# Side-chain choices in a minibinder against a Streptomyces anti-sigma factor antagonist

The site on this Streptomyces anti-sigma factor antagonist posed a mixed chemical problem. Its helices presented leucines and small side chains, while its loops placed aspartates beside nonpolar residues. A binder had to cover greasy surface while accommodating polar groups that are costly to strip of water.

Target sequence: MYDMIRVESHATGPDSCRVTVAGDLDVCTAPTVRDALRDAVSRHERVEVDCAGLSFCDCSGLSALLAAARAAQAAGAELRLCAVPHVLARLLRLSHTGSAFTIEQPSVR

Starting 80-residue minibinder: SKEEEAEIKLLIKKIKAAQPFAADLIKDRKKAVKAIKDGENDPDDEKERKRNHLSLIILGYLQATYLIPKYKLRIIKILN

The two are predicted to dock like this:
């Protein structure tokens, strides 16, 4: 039976990791993602959340990400959102919560 | 089919989780409105944070009231 969400953590340096989140981030999967990100920010100074595989995200999912951002701030860690898909970007804009995150931007040219 | 049965089980799980989430947002809305009223003299950045929190609560409630019927309709479509 396939999971609704896949959360994978890979070290990317001595004090950094990348957490890949793929699938539906919703009311059923939000606790799993929240707890995984809290654990990552407790163990690493820099955590990159790769959001490219997110197919769906609602406000319960956004609340989980916000909880992780608060945990990162409390731990003195950086939580960075990478490859933010349109479904999440729209929620960040509508909820006015984008400033709670460091979001990877394309290079300026 | 077995794939369809698995989808129905997942949709039921989502409905069962979303209903109490939506109920909690009603309580959270009351608290958030009170916090805004009590913080009339807060600094502007704290007022903005409180308003954004309320906006998130309202958006989340609207999404839940949209998603629950959508899940139910999907179940009905599968069973037909």
């Amino acid at each position: 039976m396939y999971d609704m969400i896949r959360v994978e953590s890979h070290a990317t340096g001595p004090d950094s990791c990348r957490v890949t989140v793929a699938g539906d981030l919703d009311v059923c999967t939000a606790p799993t993602v929240r707890d995984a990100l809290r654990d990552a920010v407790s163990r690493h100074e820099r955590v990159e959340v790769d959001c490219a595989g997110l197919s769906f995200c609602d406000c319960s999912g956004l609340s989980a990400l916000l909880a992780a951002a608060r945990a990162a701030q409390a731990a003195g860690a950086e939580l960075r959102l990478c490859a933010v898909p349109h479904v999440l970007a729209r929620l960040l804009r509508l909820s006015h919560t984008g400033s709670a995150f460091t979001i990877e931007q394309p290079s300026v040219r | 089919s077995k794939e369809e049965e698995a989808e129905i089980k997942l949709l039921i799980k989502k409905i069962k989780a979303a209903q109490p989430f939506a109920a909690d947002l009603i309580k959270d809305r009351k608290k958030a409105v009170k916090a805004i009223k009590d913080g009339e003299n807060d600094p502007d950045d704290e007022k903005e944070r409180k308003r954004n929190h309320l906006s998130l609560i309202i958006l989340g409630y609207l999404q839940a009231t949209y998603l629950i019927p959508k899940y139910k309709l999907r179940i009905i479509k599968i069973l037909n």

Every structure and binding outcome described here was computed, and none was measured. Each design was built from and compared with the baseline, meaning the best design up to that point.

## 1. F21Y

F21Y, in the binder's first helix, was predicted to bind better than the start. Tyrosine kept the ring's packing against target V27 and S60 and added a hydrogen bond to the S60 backbone. That bond probably outweighed one lost elsewhere, between binder N52 and the backbone of target H96. This design became the baseline.

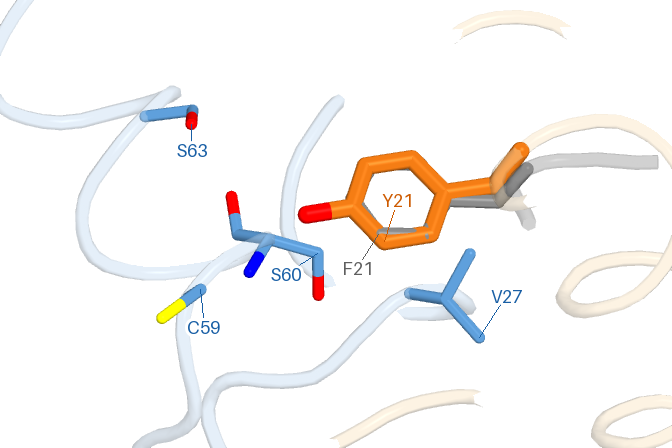
F21Y beside target V27, C59, S60 and S63, with the old side chain gray, the new one orange and target residues blue. Dashes in these pictures mark polar contacts in a single prediction; the text goes by what most predictions agree on, which may be fewer bonds.

## 2. G60A

G60A, in the second helix, gave a large predicted loss. The glycine had only grazed target C59, and with alanine the binder could not be placed reliably, so no contacts were available to explain the result. The baseline was unchanged.

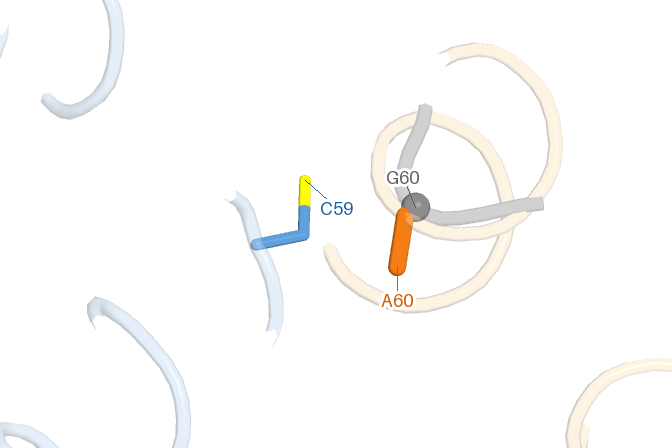
G60A beside target C59.

## 3. A17Y, Y21W and L59Y

Together, A17Y, Y21W and L59Y were expected to hurt badly. In the baseline, binder A17 and Y21 lay against target V27, Y21 bonded to the target S60 backbone, and binder L59 rested on target C59 and L94. No dependable pose emerged. Enlarging all three side chains may have crowded the interface, but none could be blamed individually, and none was kept.

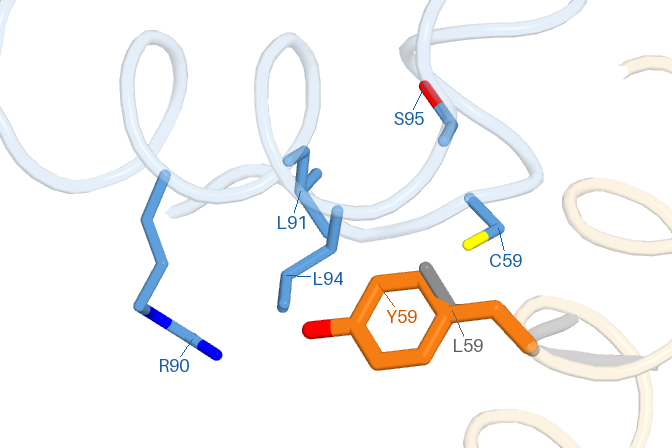
L59Y laid onto the baseline pose, near target C59, L91 and L94.

## 4. K14W, A18I and L59Q

The design with K14W, A18I and L59Q was predicted to bind far worse and was set aside. Binder K14 had formed a salt bridge with target D26, A18 had brushed target V27, and L59 had covered target C59 and L94. The new binding mode was uncertain. Losing the charge pair and putting an amide on nonpolar surface were both plausible costs.

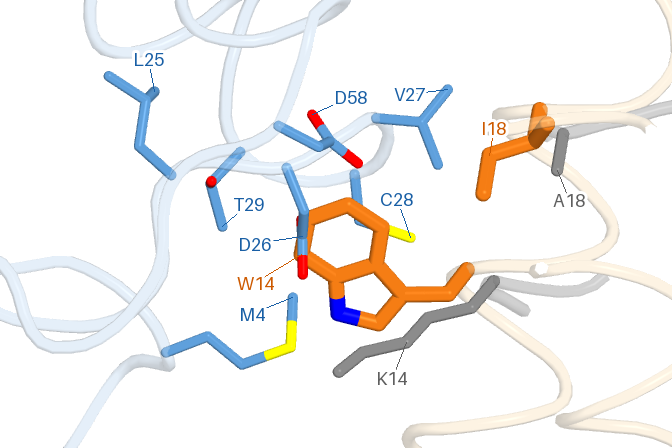
K14W and A18I laid onto the baseline pose, near target D26, V27 and C28.

## 5. A18Y and G60A

Pairing A18Y with G60A produced a large predicted gain. Where binder A18 had scarcely reached target V27, tyrosine packed against V27 and D58 and hydrogen-bonded to both the V27 backbone and D58. Binder A60 settled against target C59. Packing lapsed between binder K13 and target C28, and between binder L67 and target D58.

This design differed from design 2 only by A18Y, so the tyrosine accounted for the reversal, probably because a ring tipped with a hydroxyl suited loops that mixed nonpolar and acidic groups. Whether A60 contributed or was merely tolerated remained open. Both substitutions entered the baseline.

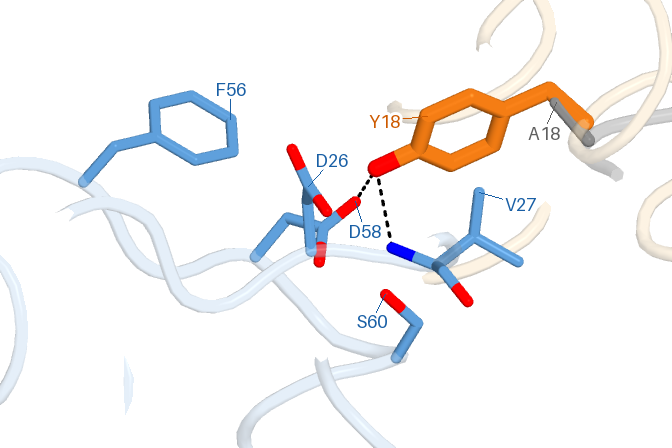
A18Y among target D26, V27, F56, D58 and S60.

## 6. Q63Y

Q63Y, in the second helix, was predicted to be very harmful. Glutamine had packed against target D58 and C59 and hydrogen-bonded to the C59 backbone. Tyrosine retained the packing and reached target L91, but lost the bond. The added nonpolar contact apparently could not replace a well-placed amide, and Q63 stayed.

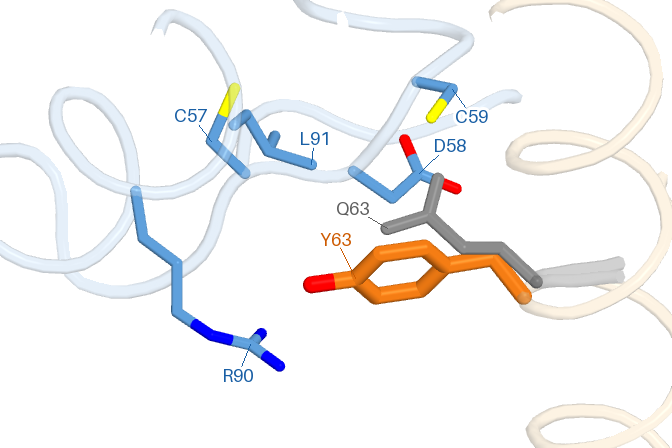
Q63Y beside target D58, C59 and L91.

## 7. L59H

A predicted loss followed from L59H. Leucine had bridged target C59 and L94 from the second helix, whereas histidine met only C59. The flat, more polar ring was probably a poorer partner for the target's leucine. The baseline kept L59.

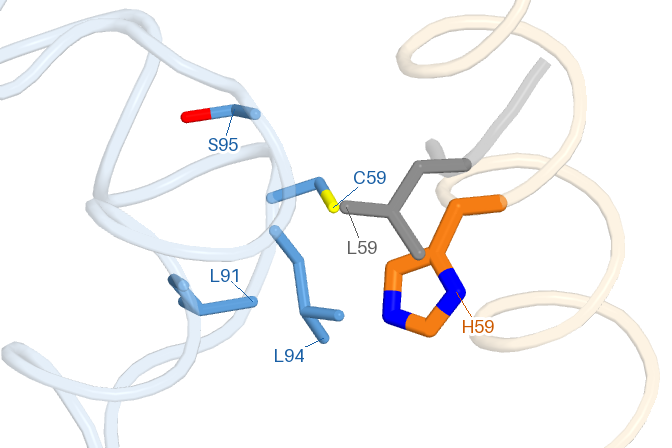
L59H beside target C59, L91, L94 and S95.

## 8. K13V, K14M and L59F

Combining K13V, K14M and L59F was expected to hurt greatly. Binder K13 had made only glancing contact with target C28, but K14 now formed salt bridges with target D24 and D26, and L59 lay on target C59 and L94. The variant had no reliable pose. Methionine's lack of charge was a likely factor, though it was not isolated. All three were dropped.

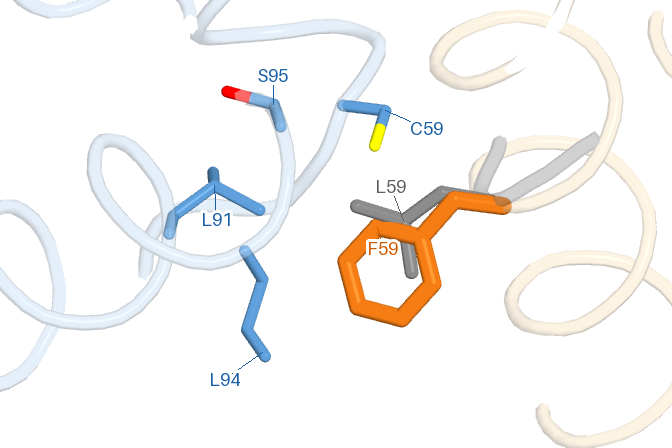
L59F laid onto the baseline pose, near target C59, L91, L94 and S95.

## 9. Y18R and Q63Y

With Y18R and Q63Y, the binder was predicted to bind much worse. These replaced the side chains that hydrogen-bonded to target V27, D58 and C59, and the resulting complex could not be modelled with confidence. Q63Y had already given a large predicted loss alone, so arginine's share was unknown. Neither was retained.

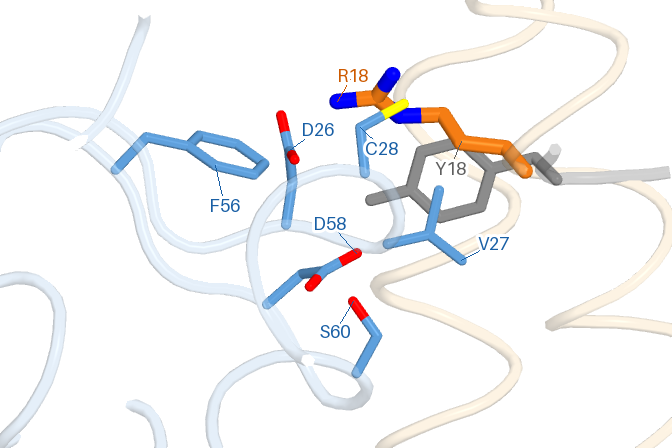
Y18R laid onto the baseline pose, near target D26, V27 and D58.

## 10. A23I, P43D and L59F

The set A23I, P43D and L59F was predicted to be harmful. Binder positions 23, in the first helix, and 43, in a loop, had no lasting target contact before or after. Phenylalanine at 59 kept target C59 and L94 and added L91, while binder L56 lost touch with target C59. The larger ring may have disturbed its neighbour, although the other substitutions could have affected the binder's fold. The baseline stood.

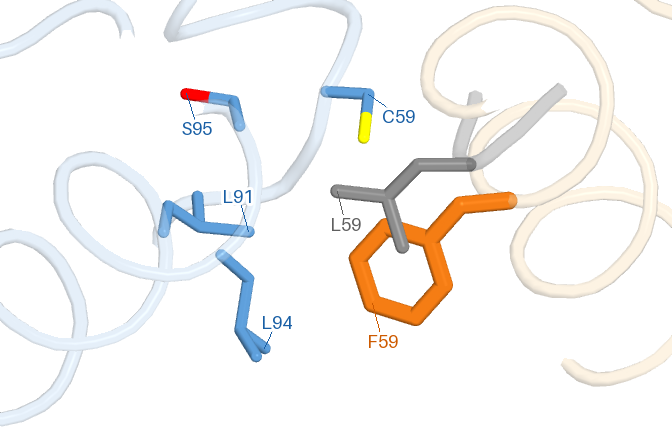
L59F beside target C59, L91, L94 and S95.

## 11. L67E

L67E, farther along the second helix, was expected to hurt. Glutamate still lay against target F56, but a carboxylate probably suited that aromatic surface less well than leucine had. Binder Y18 also lost its bond to the target V27 backbone. New packing of Y18 on target D26 and binder K13 on target C28 apparently did not compensate, and L67 was kept.

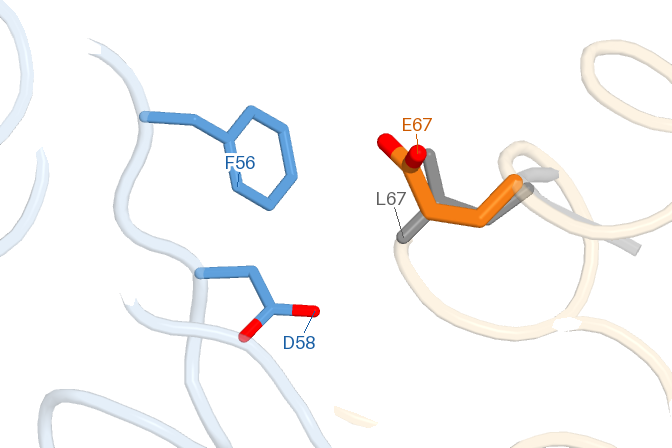
L67E beside target F56 and D58.

## 12. Y18L, Y21F and A60S

A large predicted loss came with Y18L, Y21F and A60S. Binder L18 touched only target V27, and F21 only target S60, so the hydrogen bonds of both tyrosines were gone. The new serine still met target C59. Elsewhere, binder L67 left target F56 and binder K13 gained target C28. The missing hydroxyls were a likely cause, consistent with designs 1 and 5, but the effects were not separated. Nothing was carried forward.

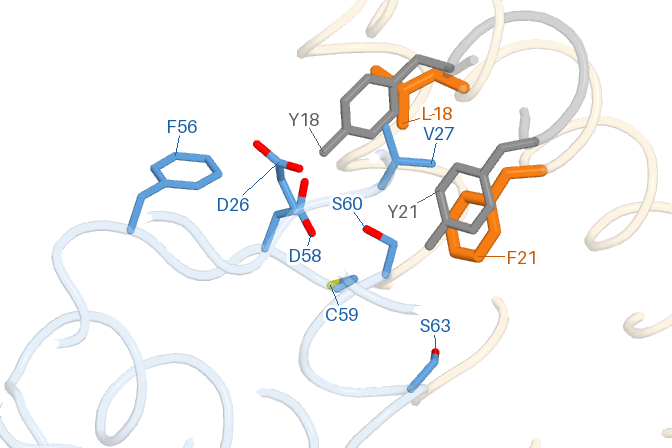
Y18L and Y21F near target V27, D58 and S60.

## 13. K14S

The K14S design was predicted to bind worse. Lysine had extended from the first helix to pair with target D24 and D26 while packing against C28. Serine only skimmed target V27 and C28, presumably lacking both the reach and the charge for this acidic loop. K14 remained.

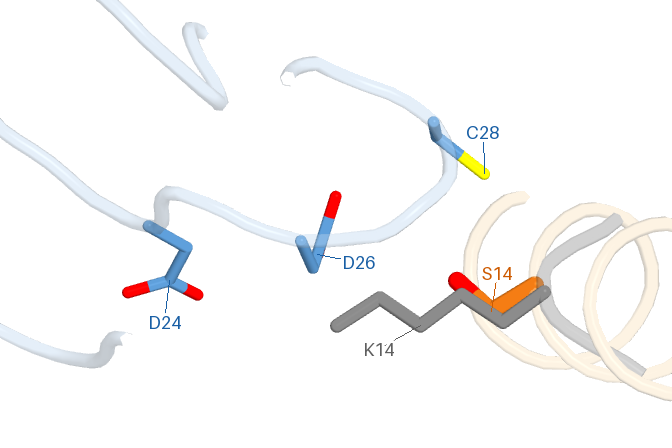
K14S beside target D24, D26 and C28.

## 14. K14V

K14V was predicted to be severely harmful and was not adopted. Valine preserved packing on target C28 but gave up the salt bridges to D24 and D26. The binder also shifted, and its A17 came away from target V27. That movement, perhaps a response to the branched side chain, may explain why valine fared worse than serine.

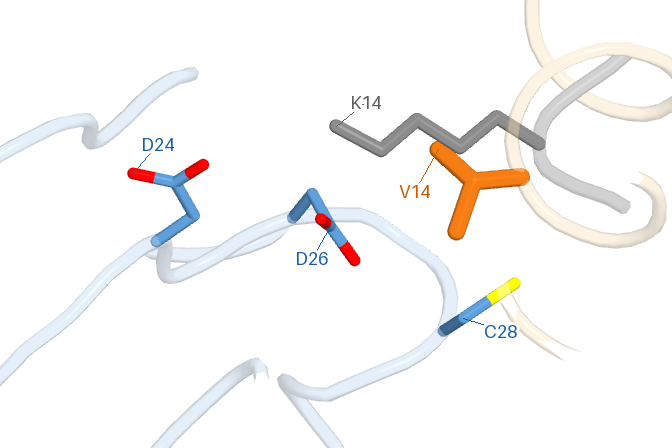
K14V beside target D24, D26 and C28.

## 15. N52G, L56F and Y66F

N52G, L56F and Y66F, all in the second helix, were together expected to help. In the baseline, binder L56 had packed only against target C59; phenylalanine also reached target L62, L66, S95 and T97. Glycine at binder position 52 gave up faint contact with target S95 and H96, and binder position 66 had no consistent contact in either form. Fuller coverage of the target's helical surface was the likeliest explanation, though L56F was never tested alone. All three joined the baseline.

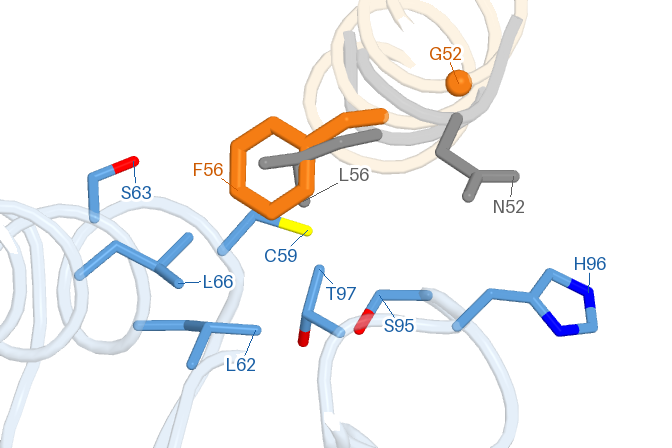
L56F and N52G near target C59, L62, L66, S95, H96 and T97.

## 16. K14E, A17K and L67I

K14E, A17K and L67I brought a large predicted loss. Binder K14 had paired with target D24 and D26, A17 had lightly touched target V27 and C28, and L67 had rested on target F56. No trustworthy pose was obtained. Repulsion between glutamate and the target's aspartates was a reasonable suspect, but the other substitutions may have contributed. The baseline was retained.

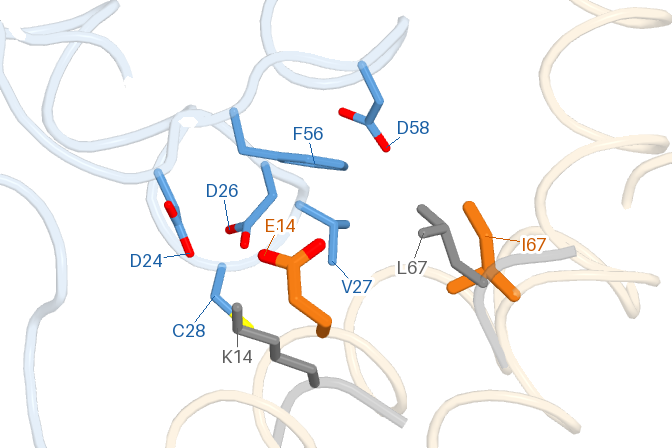
K14E and L67I laid onto the baseline pose, near target D24, D26 and F56.

## The best design

Design 15 was the best overall and was predicted to bind far better than the start, with a confidently modelled interface. It carried A18Y, F21Y, N52G, L56F, G60A and Y66F.

Final sequence: SKEEEAEIKLLIKKIKAYQPYAADLIKDRKKAVKAIKDGENDPDDEKERKRGHLSFIILAYLQATFLIPKYKLRIIKILN

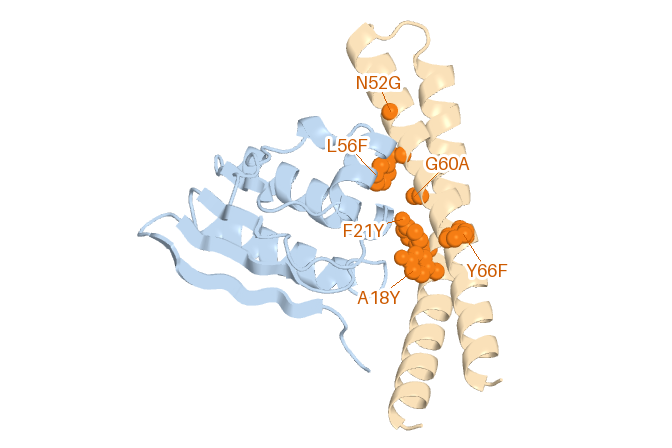
The final complex, with the target pale blue, the binder pale orange and side chains that differ from the start as orange spheres.

## What the predictions favored

On the binder's first helix, the predictions favored a long, positive side chain at 14, facing target D24 and D26. They also favored tyrosines at 18 and 21, which covered target V27 while hydrogen-bonding to D58 and the backbones of V27 and S60. Binder A6, L10 and K13 added packing against target Y2, M4 and C28, respectively, but their individual value was untested.

On the second helix, the favored residues were glutamine at 63 for the target C59 backbone, leucine at 59 for target C59 and L94, and leucine at 67 for target F56. Phenylalanine at binder position 56 appeared to suit the patch around target L62 and L66, though it came as part of a group. Alanine at 60 was favored only alongside Y18.

The predictions argued against removing the charge at binder position 14, trading hydrogen bonds for packing alone, and putting polar side chains at 59 or 67. Extra bulk was no general remedy: every design with an aromatic ring at 59 or 63 was predicted to bind worse, even when that ring reached more of the target.